The surface that the binder covered on cellular retinoic acid-binding protein 1 was made up of a largely hydrophobic pair of helices, their neighbouring loops and nearby strands.

Target sequence: MPNFAGNWKMRKSENFDELLKALGVNAMLRKVAVAAASNPQVEIRQDGDQFYIKTSTSVRTTEINFHIGEEFDEETVDGRKCKSLATWESENKIHCQQTLVDGDGPKTYWTRELNGDELTLTFGADDVVCTRVYVRE

Starting minibinder of 66 residues: QPKNMTRKELLKLLLKEFAKTLPGYSKEEVDEVINNGDEKAIRRALRKYGKPFEKALDTLERILAF

Predicted complex (target, then binder):
Amino acid sequence: MPNFAGNWKMRKSENFDELLKALGVNAMLRKVAVAAASNPQVEIRQDGDQFYIKTSTSVRTTEINFHIGEEFDEETVDGRKCKSLATWESENKIHCQQTLVDGDGPKTYWTRELNGDELTLTFGADDVVCTRVYVRE
Amino acid sequence: QPKNMTRKELLKLLLKEFAKTLPGYSKEEVDEVINNGDEKAIRRALRKYGKPFEKALDTLERILAF
Repeated sequence: MPNFAGNWKMRKSENFDELLKALGVNAMLRKVAVAAASNPQVEIRQDGDQFYIKTSTSVRTTEINFHIGEEFDEETVDGRKCKSLATWESENKIHCQQTLVDGDGPKTYWTRELNGDELTLTFGADDVVCTRVYVRE
Repeated sequence: QPKNMTRKELLKLLLKEFAKTLPGYSKEEVDEVINNGDEKAIRRALRKYGKPFEKALDTLERILAF
């Protein structure tokens, strides 16, 4: 059984600007977002297929609680309300498909993959993928 | 260790970008608020831009918390 539990700190982020562009975030906001140099802190608690994930910055905290295989309410990276469904893609990788509750937009998903003390988070919007690597504290 | 950007620093970046794009402040006025103002003063200056500012800030806080 993989162990995602712990406190995680971001080490690397790739393609964030392109993800925001794919989500329709305007150029001025993208410039500010990239310049802000966010370094989120992540706390994960896991009990079997039940997960709690808390992501914190100095300006906002988000929390999700979910069970693998059961739909839950979430927001996309850019704040659109969606229904999320997390499933095991492999022994150590969770894939979460997101379906917008209202309106149109790019198709989004995320993955979280555990390899030892590295947690690789991907966010997809249509064909664009942003990758973030976290390390256990 | 890298430090997360504070709310004040985020508001400074926003004011710089809004002032470049929209009329309302001279360069000297922006520099004064950025260099000497507290968070409340910077937010007050940004409120001149109205709803576009409020929406921009909410969007930024969401995307930065990811």

All structures and changes in binding described here came from computation, not experiment.

The binder made contact through its N-terminal loop, helix 1, helix 4 and its last residue. Its L60, I63 and L64 lay against the target's helices, while D58 and E61 formed salt bridges with target R60. Every mutation was made in the binder, on the best design so far.

## Design 1: Q1→E

Q1, at the tip of the N-terminal loop, only grazed target K9. With Q1→E, the ranking was essentially unchanged. Glutamate can pair with lysine, but here it found no lasting partner, perhaps because chain ends move freely.

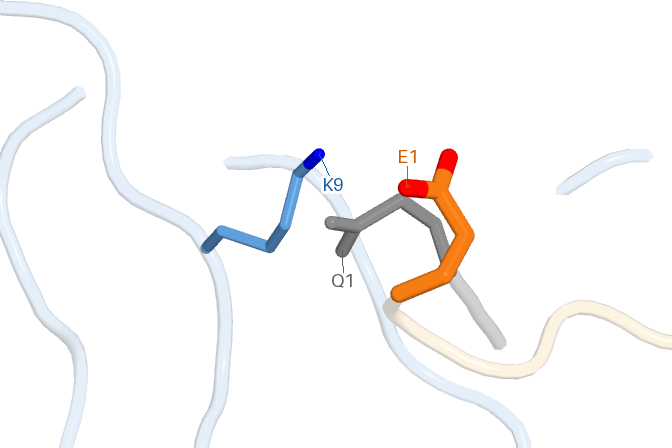
Q1→E near target K9, with the old side chain gray, the new one orange and target residues blue. These views use one predicted model apiece and draw its polar contacts as dashes; a bond that most other predictions lack is treated as absent in the text.

## Design 2: E61→D

E61→D shortened a helix 4 side chain that touched target V59 and formed a salt bridge with R60. The design came out level and was not kept. Aspartate hardly reached either residue, which suggested that this salt bridge was dispensable.

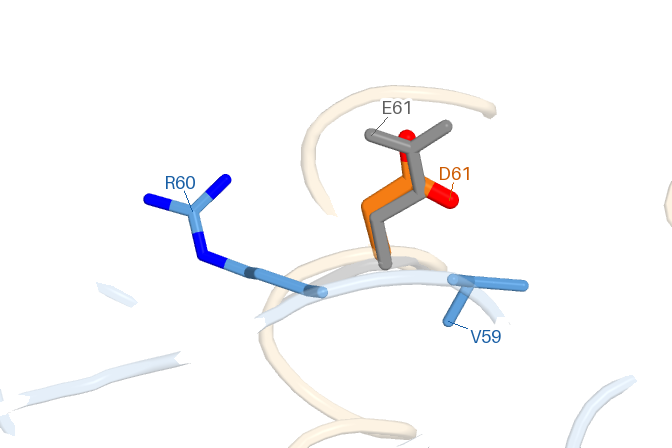
E61→D beside target V59 and R60.

## Design 3: R7→M, L13→W, F66→W

In helix 1, R7 hydrogen-bonded to the backbone of target V59, and L13 touched target V32 and A35. Terminal F66 met target V77 and F123. The triple mutant ranked about the same and was set aside. M7 lost the hydrogen bond, W13 kept leucine's partners, and W66 added target T76, W110 and Y134. Gains and losses may have cancelled.

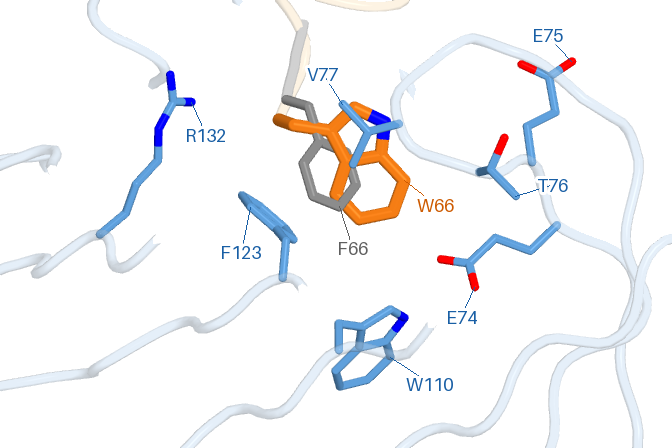
F66→W among target T76, V77, W110, F123 and R132.

## Design 4: Q1→F, M5→V

Both mutations fell in the N-terminal loop, where Q1 brushed target K9 and M5 rested on target A36. The pair came out ahead in the prediction and was carried forward. F1 spread across target M10, R11, K12 and N39, while V5 preserved methionine's contacts. The ring's broad nonpolar face offered a plausible explanation, although neither mutation was tested alone.

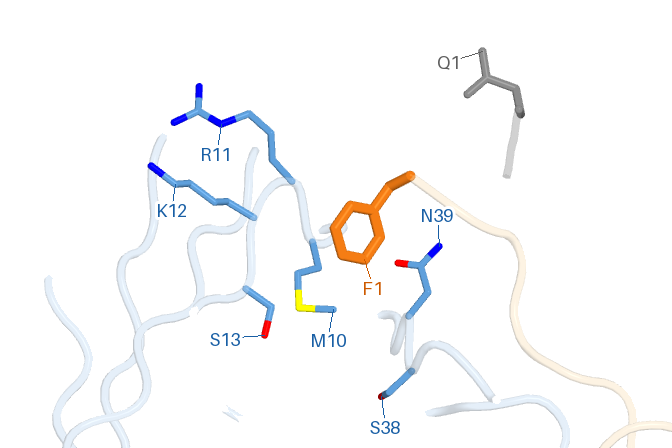
Q1→F near target M10, R11, K12 and N39, with the old binder laid onto the new pose.

## Design 5: K3→Y, V5→W, R7→V

K3 had skimmed target A37 and N39, V5 sat on target A36, and R7 hydrogen-bonded to target V59. This combination underperformed in silico and was dropped. Y3 reached target Q41 and S56 to S58, W5 shifted to target S38, T57 and V59, and V7 lost the hydrogen bond. Meanwhile F1 left target M10, R11 and K12, a loss that may have outweighed the new contacts.

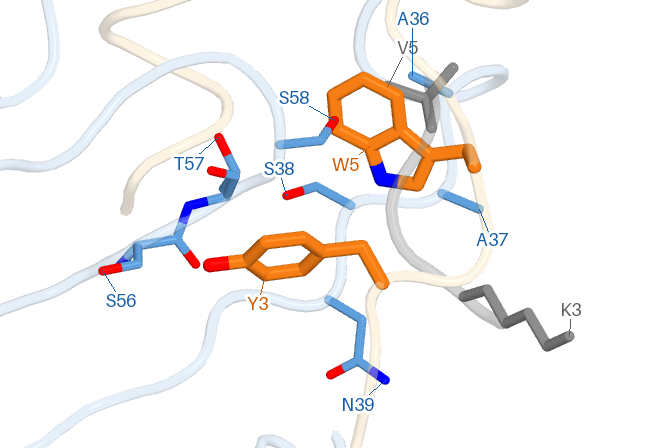
V5→W and K3→Y near target A36 to N39 and S56 to S58.

## Design 6: L10→A

L10→A trimmed a helix 1 leucine that lightly touched target V32, A36 and V59. The design ranked lower, so leucine stayed. Alanine retained only a faint contact with V59. Despite its marginal contacts, leucine probably filled space that helped seat the binder's helices.

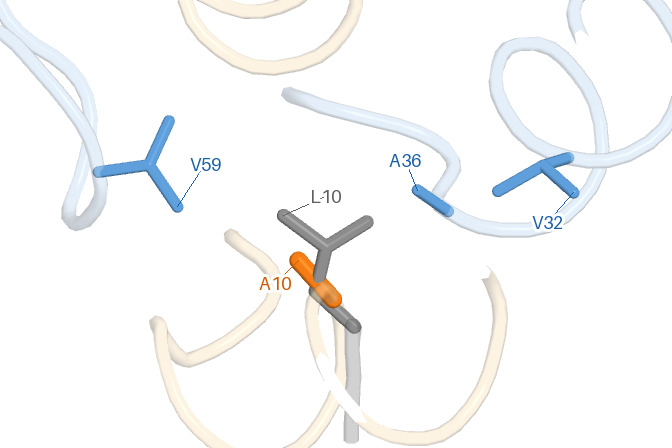
L10→A facing target V32, A36 and V59.

## Design 7: F66→M

The C-terminal F66 lay against target T76, V77 and F123, with a backbone hydrogen bond to R132. F66→M outperformed the best design so far in silico and was kept. Methionine held that bond and contacted target F16, L19, V77, F123, C130 and R132. Its flexible chain probably fitted this mostly hydrophobic pocket better than a rigid ring.

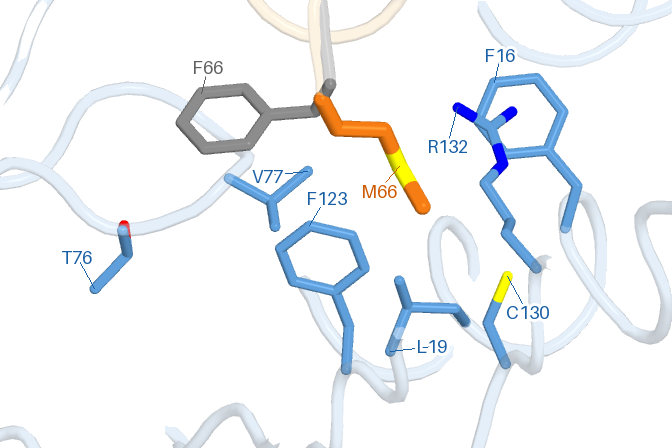
F66→M among target F16, L19, V77, F123, C130 and R132.

## Design 8: K40→E

K40→E reversed a charge in helix 3, at a position with no stable target contact. The prediction hardly moved, and lysine stayed. Glutamate also found no partner, presumably because it was too far from the interface.

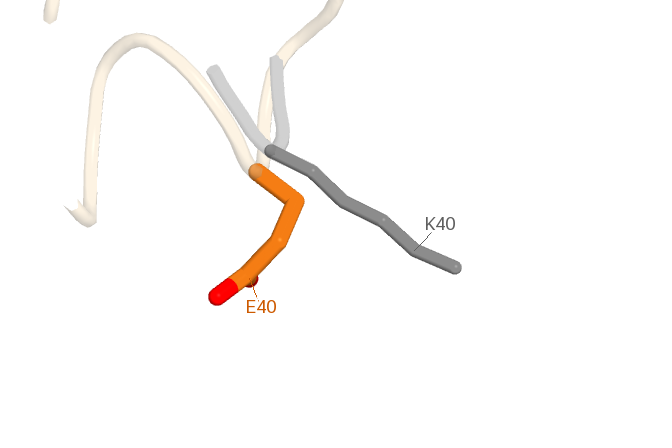
K40→E, with no target residue close enough to draw.

## Design 9: V33→I, A65→V

V33 in helix 2 lay off the interface, while A65 in helix 4 grazed target T55, T57, R60 and T62. The design ranked about level and was not adopted. I33 remained out of contact, and V65 settled against target T55, S56, T57 and R60. Closer contact thus brought no evident gain in this pairing.

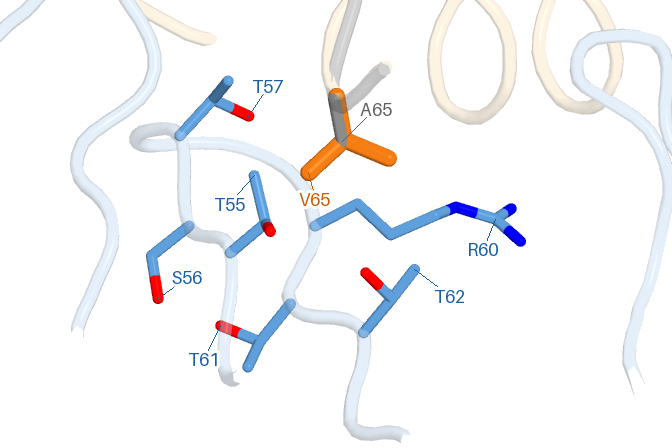
A65→V beside target T55 to T57 and R60 to T62.

## Design 10: F1→I, L64→V

F1 covered target M10 to K12 and N39, and L64 in helix 4 nestled against target A33, A36 and S38. The double mutant came out far behind in the prediction and was discarded. I1 merely brushed N39, and the V64 side chain reached only A33. Both smaller residues gave up contact, and valine is less suited to helices, so either could have been responsible.

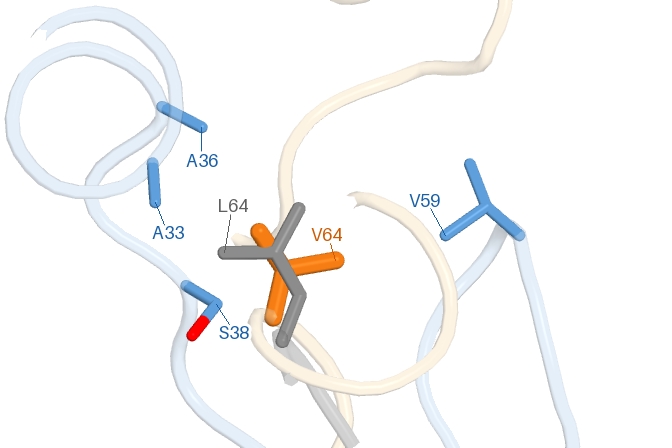
L64→V near target A33, A36, S38 and V59.

## Design 11: P2→W, L13→R, I63→F

P2 touched target A37 and made a backbone hydrogen bond with N39. L13 met target A35 and A36, and I63 met target L20, A33 and V77. Together the mutations ranked lower and were dropped. W2 and F63 gained neighbours, and R13 moved toward target V32, but the hydrogen bond vanished and F1 lost most of its partners. Removing proline may have unsettled the loop.

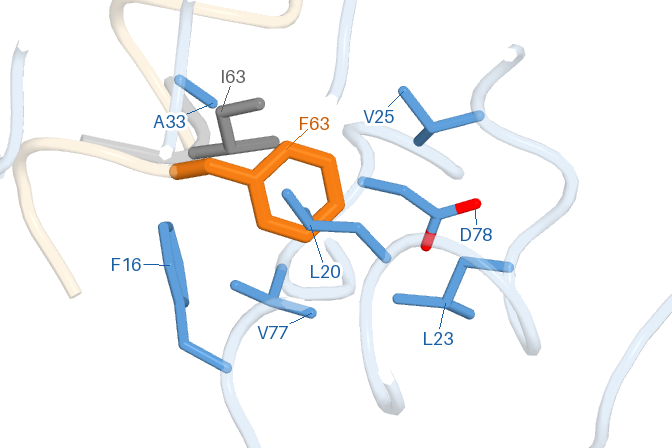
I63→F among target F16, L20, L23, V25, A33, V77 and D78.

## Design 12: A41→E

A41 in helix 3 had no persistent target contact. A41→E performed about equally in silico and was not retained. The added charge also stayed clear of the target, which likely explained the tie.

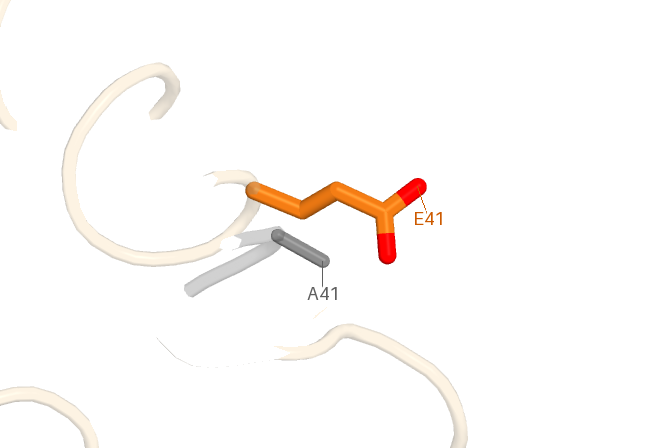
A41→E, with no target residue near enough to show.

## Design 13: K16→R

K16 belonged to helix 1 but did not engage the target. K16→R left the ranking much as it was, and lysine remained. Arginine preserved the positive charge and likewise formed no lasting contact.

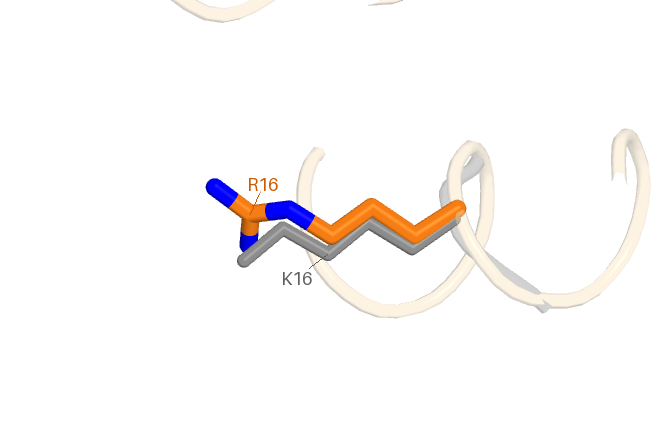
K16→R, with no target residue within drawing range.

## Design 14: F1→Y, L13→E, K20→M

F1 lay across target M10 to K12 and N39, L13 touched target A35 and A36, and K20 sat near the like charge of target K31. The design underperformed in silico and was rejected. Y1 kept only M10 and R11, E13 scarcely reached the target, and M20 had no partner. Placing a charge beside a nonpolar patch may have cost more than relieving repulsion gained.

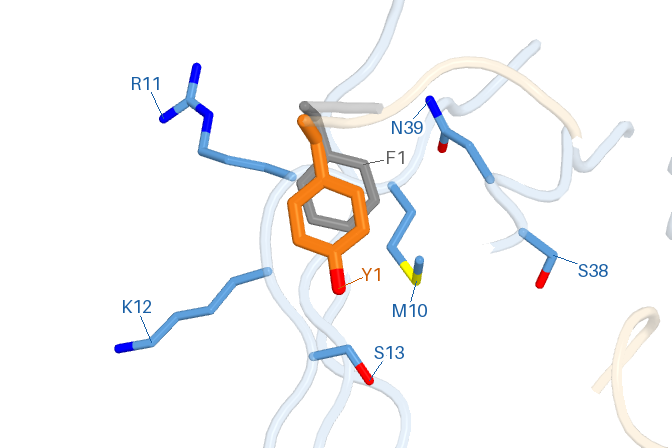
F1→Y near target M10 to S13, S38 and N39.

## Design 15: F18→M, R43→E, A65→V

F18 in helix 1 touched target M28, R43 in helix 3 was off the interface, and A65 skimmed the target around T55 and R60. This set came out ahead in the prediction and became the best design so far. M18 still met M28, E43 made no contact, and V65 fitted against target T55 to T57 and R60. Valine had made the same contacts without benefit in design 9, so they did not by themselves explain the gain.

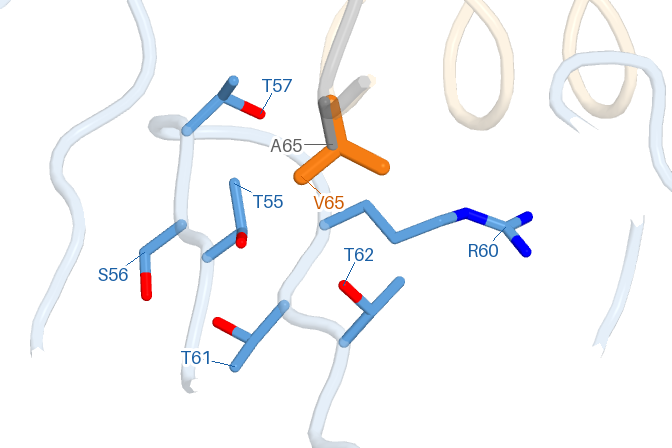
A65→V alongside target T55, S56, T57 and R60.

## Design 16: N4→Y, L14→Y, L60→I

N4 hydrogen-bonded to the backbone of target N39, L14 grazed target M28, L29 and V32, and L60 rested on target L29, V32 and A33. The design ranked far lower and was discarded. Y14 gained firmer contact, but Y4 came away from the target and I60 lost A33. The missing hydrogen bond and a β-branched side chain in helix 4 were both plausible causes.

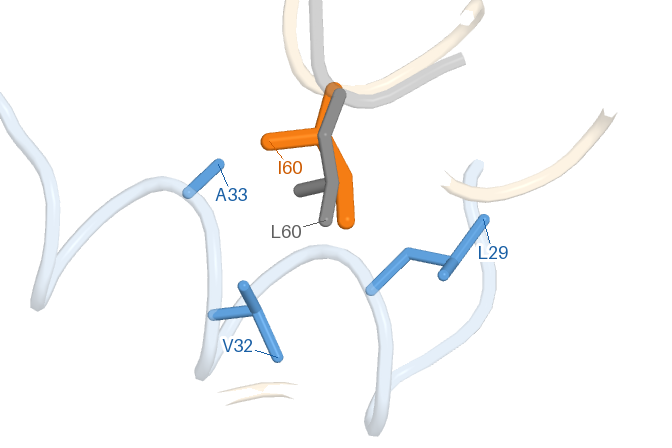
L60→I against target L29, V32 and A33.

## Design 17: V5→W, L13→V

V5 and L13 both touched target A36, with L13 also covering A35. The pair came out behind in the prediction and was not kept. W5 now occupied A35 and A36, while V13 met only target V32. Tryptophan may have crowded this patch, or valine may have weakened helix 1.

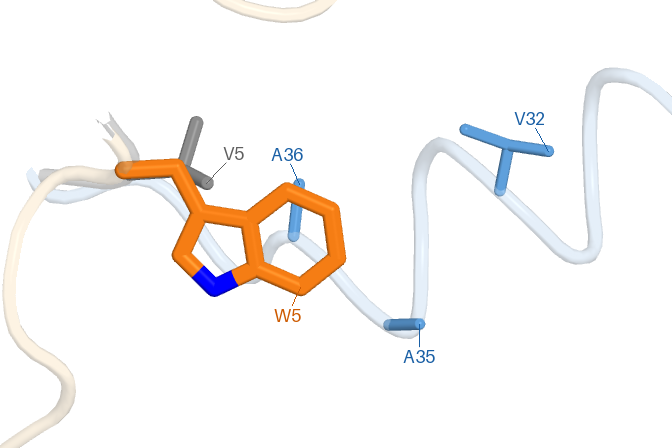
V5→W near target V32, A35 and A36.

## Design 18: N4→L, R62→I

N4 hydrogen-bonded to target N39, while R62 in helix 4 formed a salt bridge with target E75 despite lying near target R60. Making both hydrophobic gave a lower-ranking design, which was dropped. L4 touched target N39 and P40, and I62 touched target R60 and G79. Both polar interactions were gone, and nonpolar contact apparently failed to compensate.

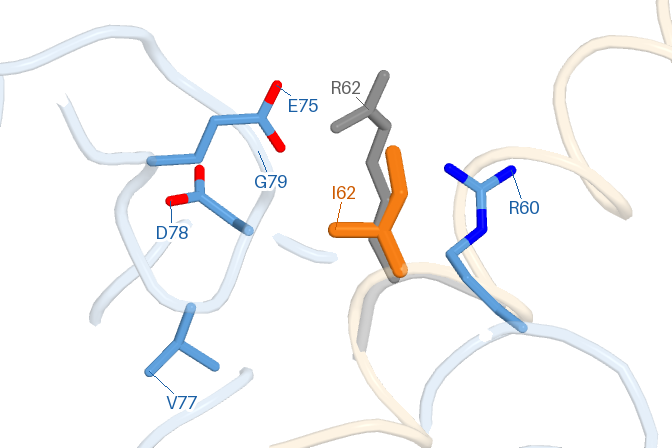
R62→I near target R60, E75 and G79.

## The final design

Design 15 was the best overall and ranked far higher than the start in the prediction. It carried Q1→F, M5→V, F18→M, R43→E, A65→V and F66→M.

Final sequence: FPKNVTRKELLKLLLKEMAKTLPGYSKEEVDEVINNGDEKAIERALRKYGKPFEKALDTLERILVM

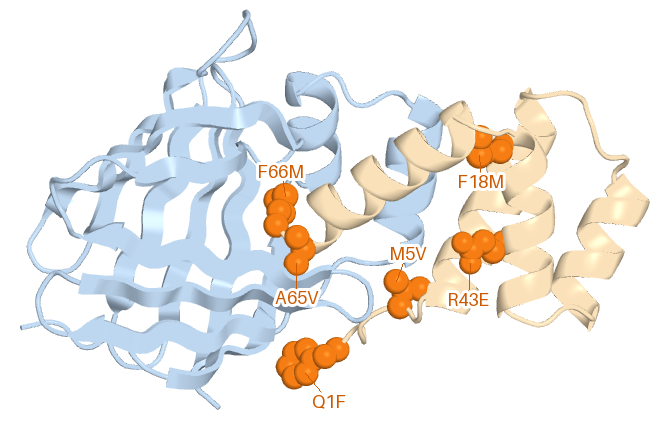
The final complex, with the target pale blue, the binder pale orange and side chains that differ from the start as orange spheres.

The predictions favored aliphatic binder residues against the target's helices: L10 and L13 from helix 1, and L60, I63 and L64 from helix 4. Single mutations gave the clearest evidence, supporting leucine over alanine at 10 and flexible methionine over phenylalanine at 66, in the pocket around target F16 and F123.

Combined mutations suggested, less firmly, a phenylalanine at binder position 1, proline at 2, a hydrogen-bonding asparagine at 4, a compact valine at 5, and arginine at 62 opposite target E75. Shortening E61 or altering charge alone in helix 3 mattered little. The predictions favored avoiding bulky aromatics at positions 2 to 5, charge at 13, and β-branched replacements for the leucines at 13, 60 and 64.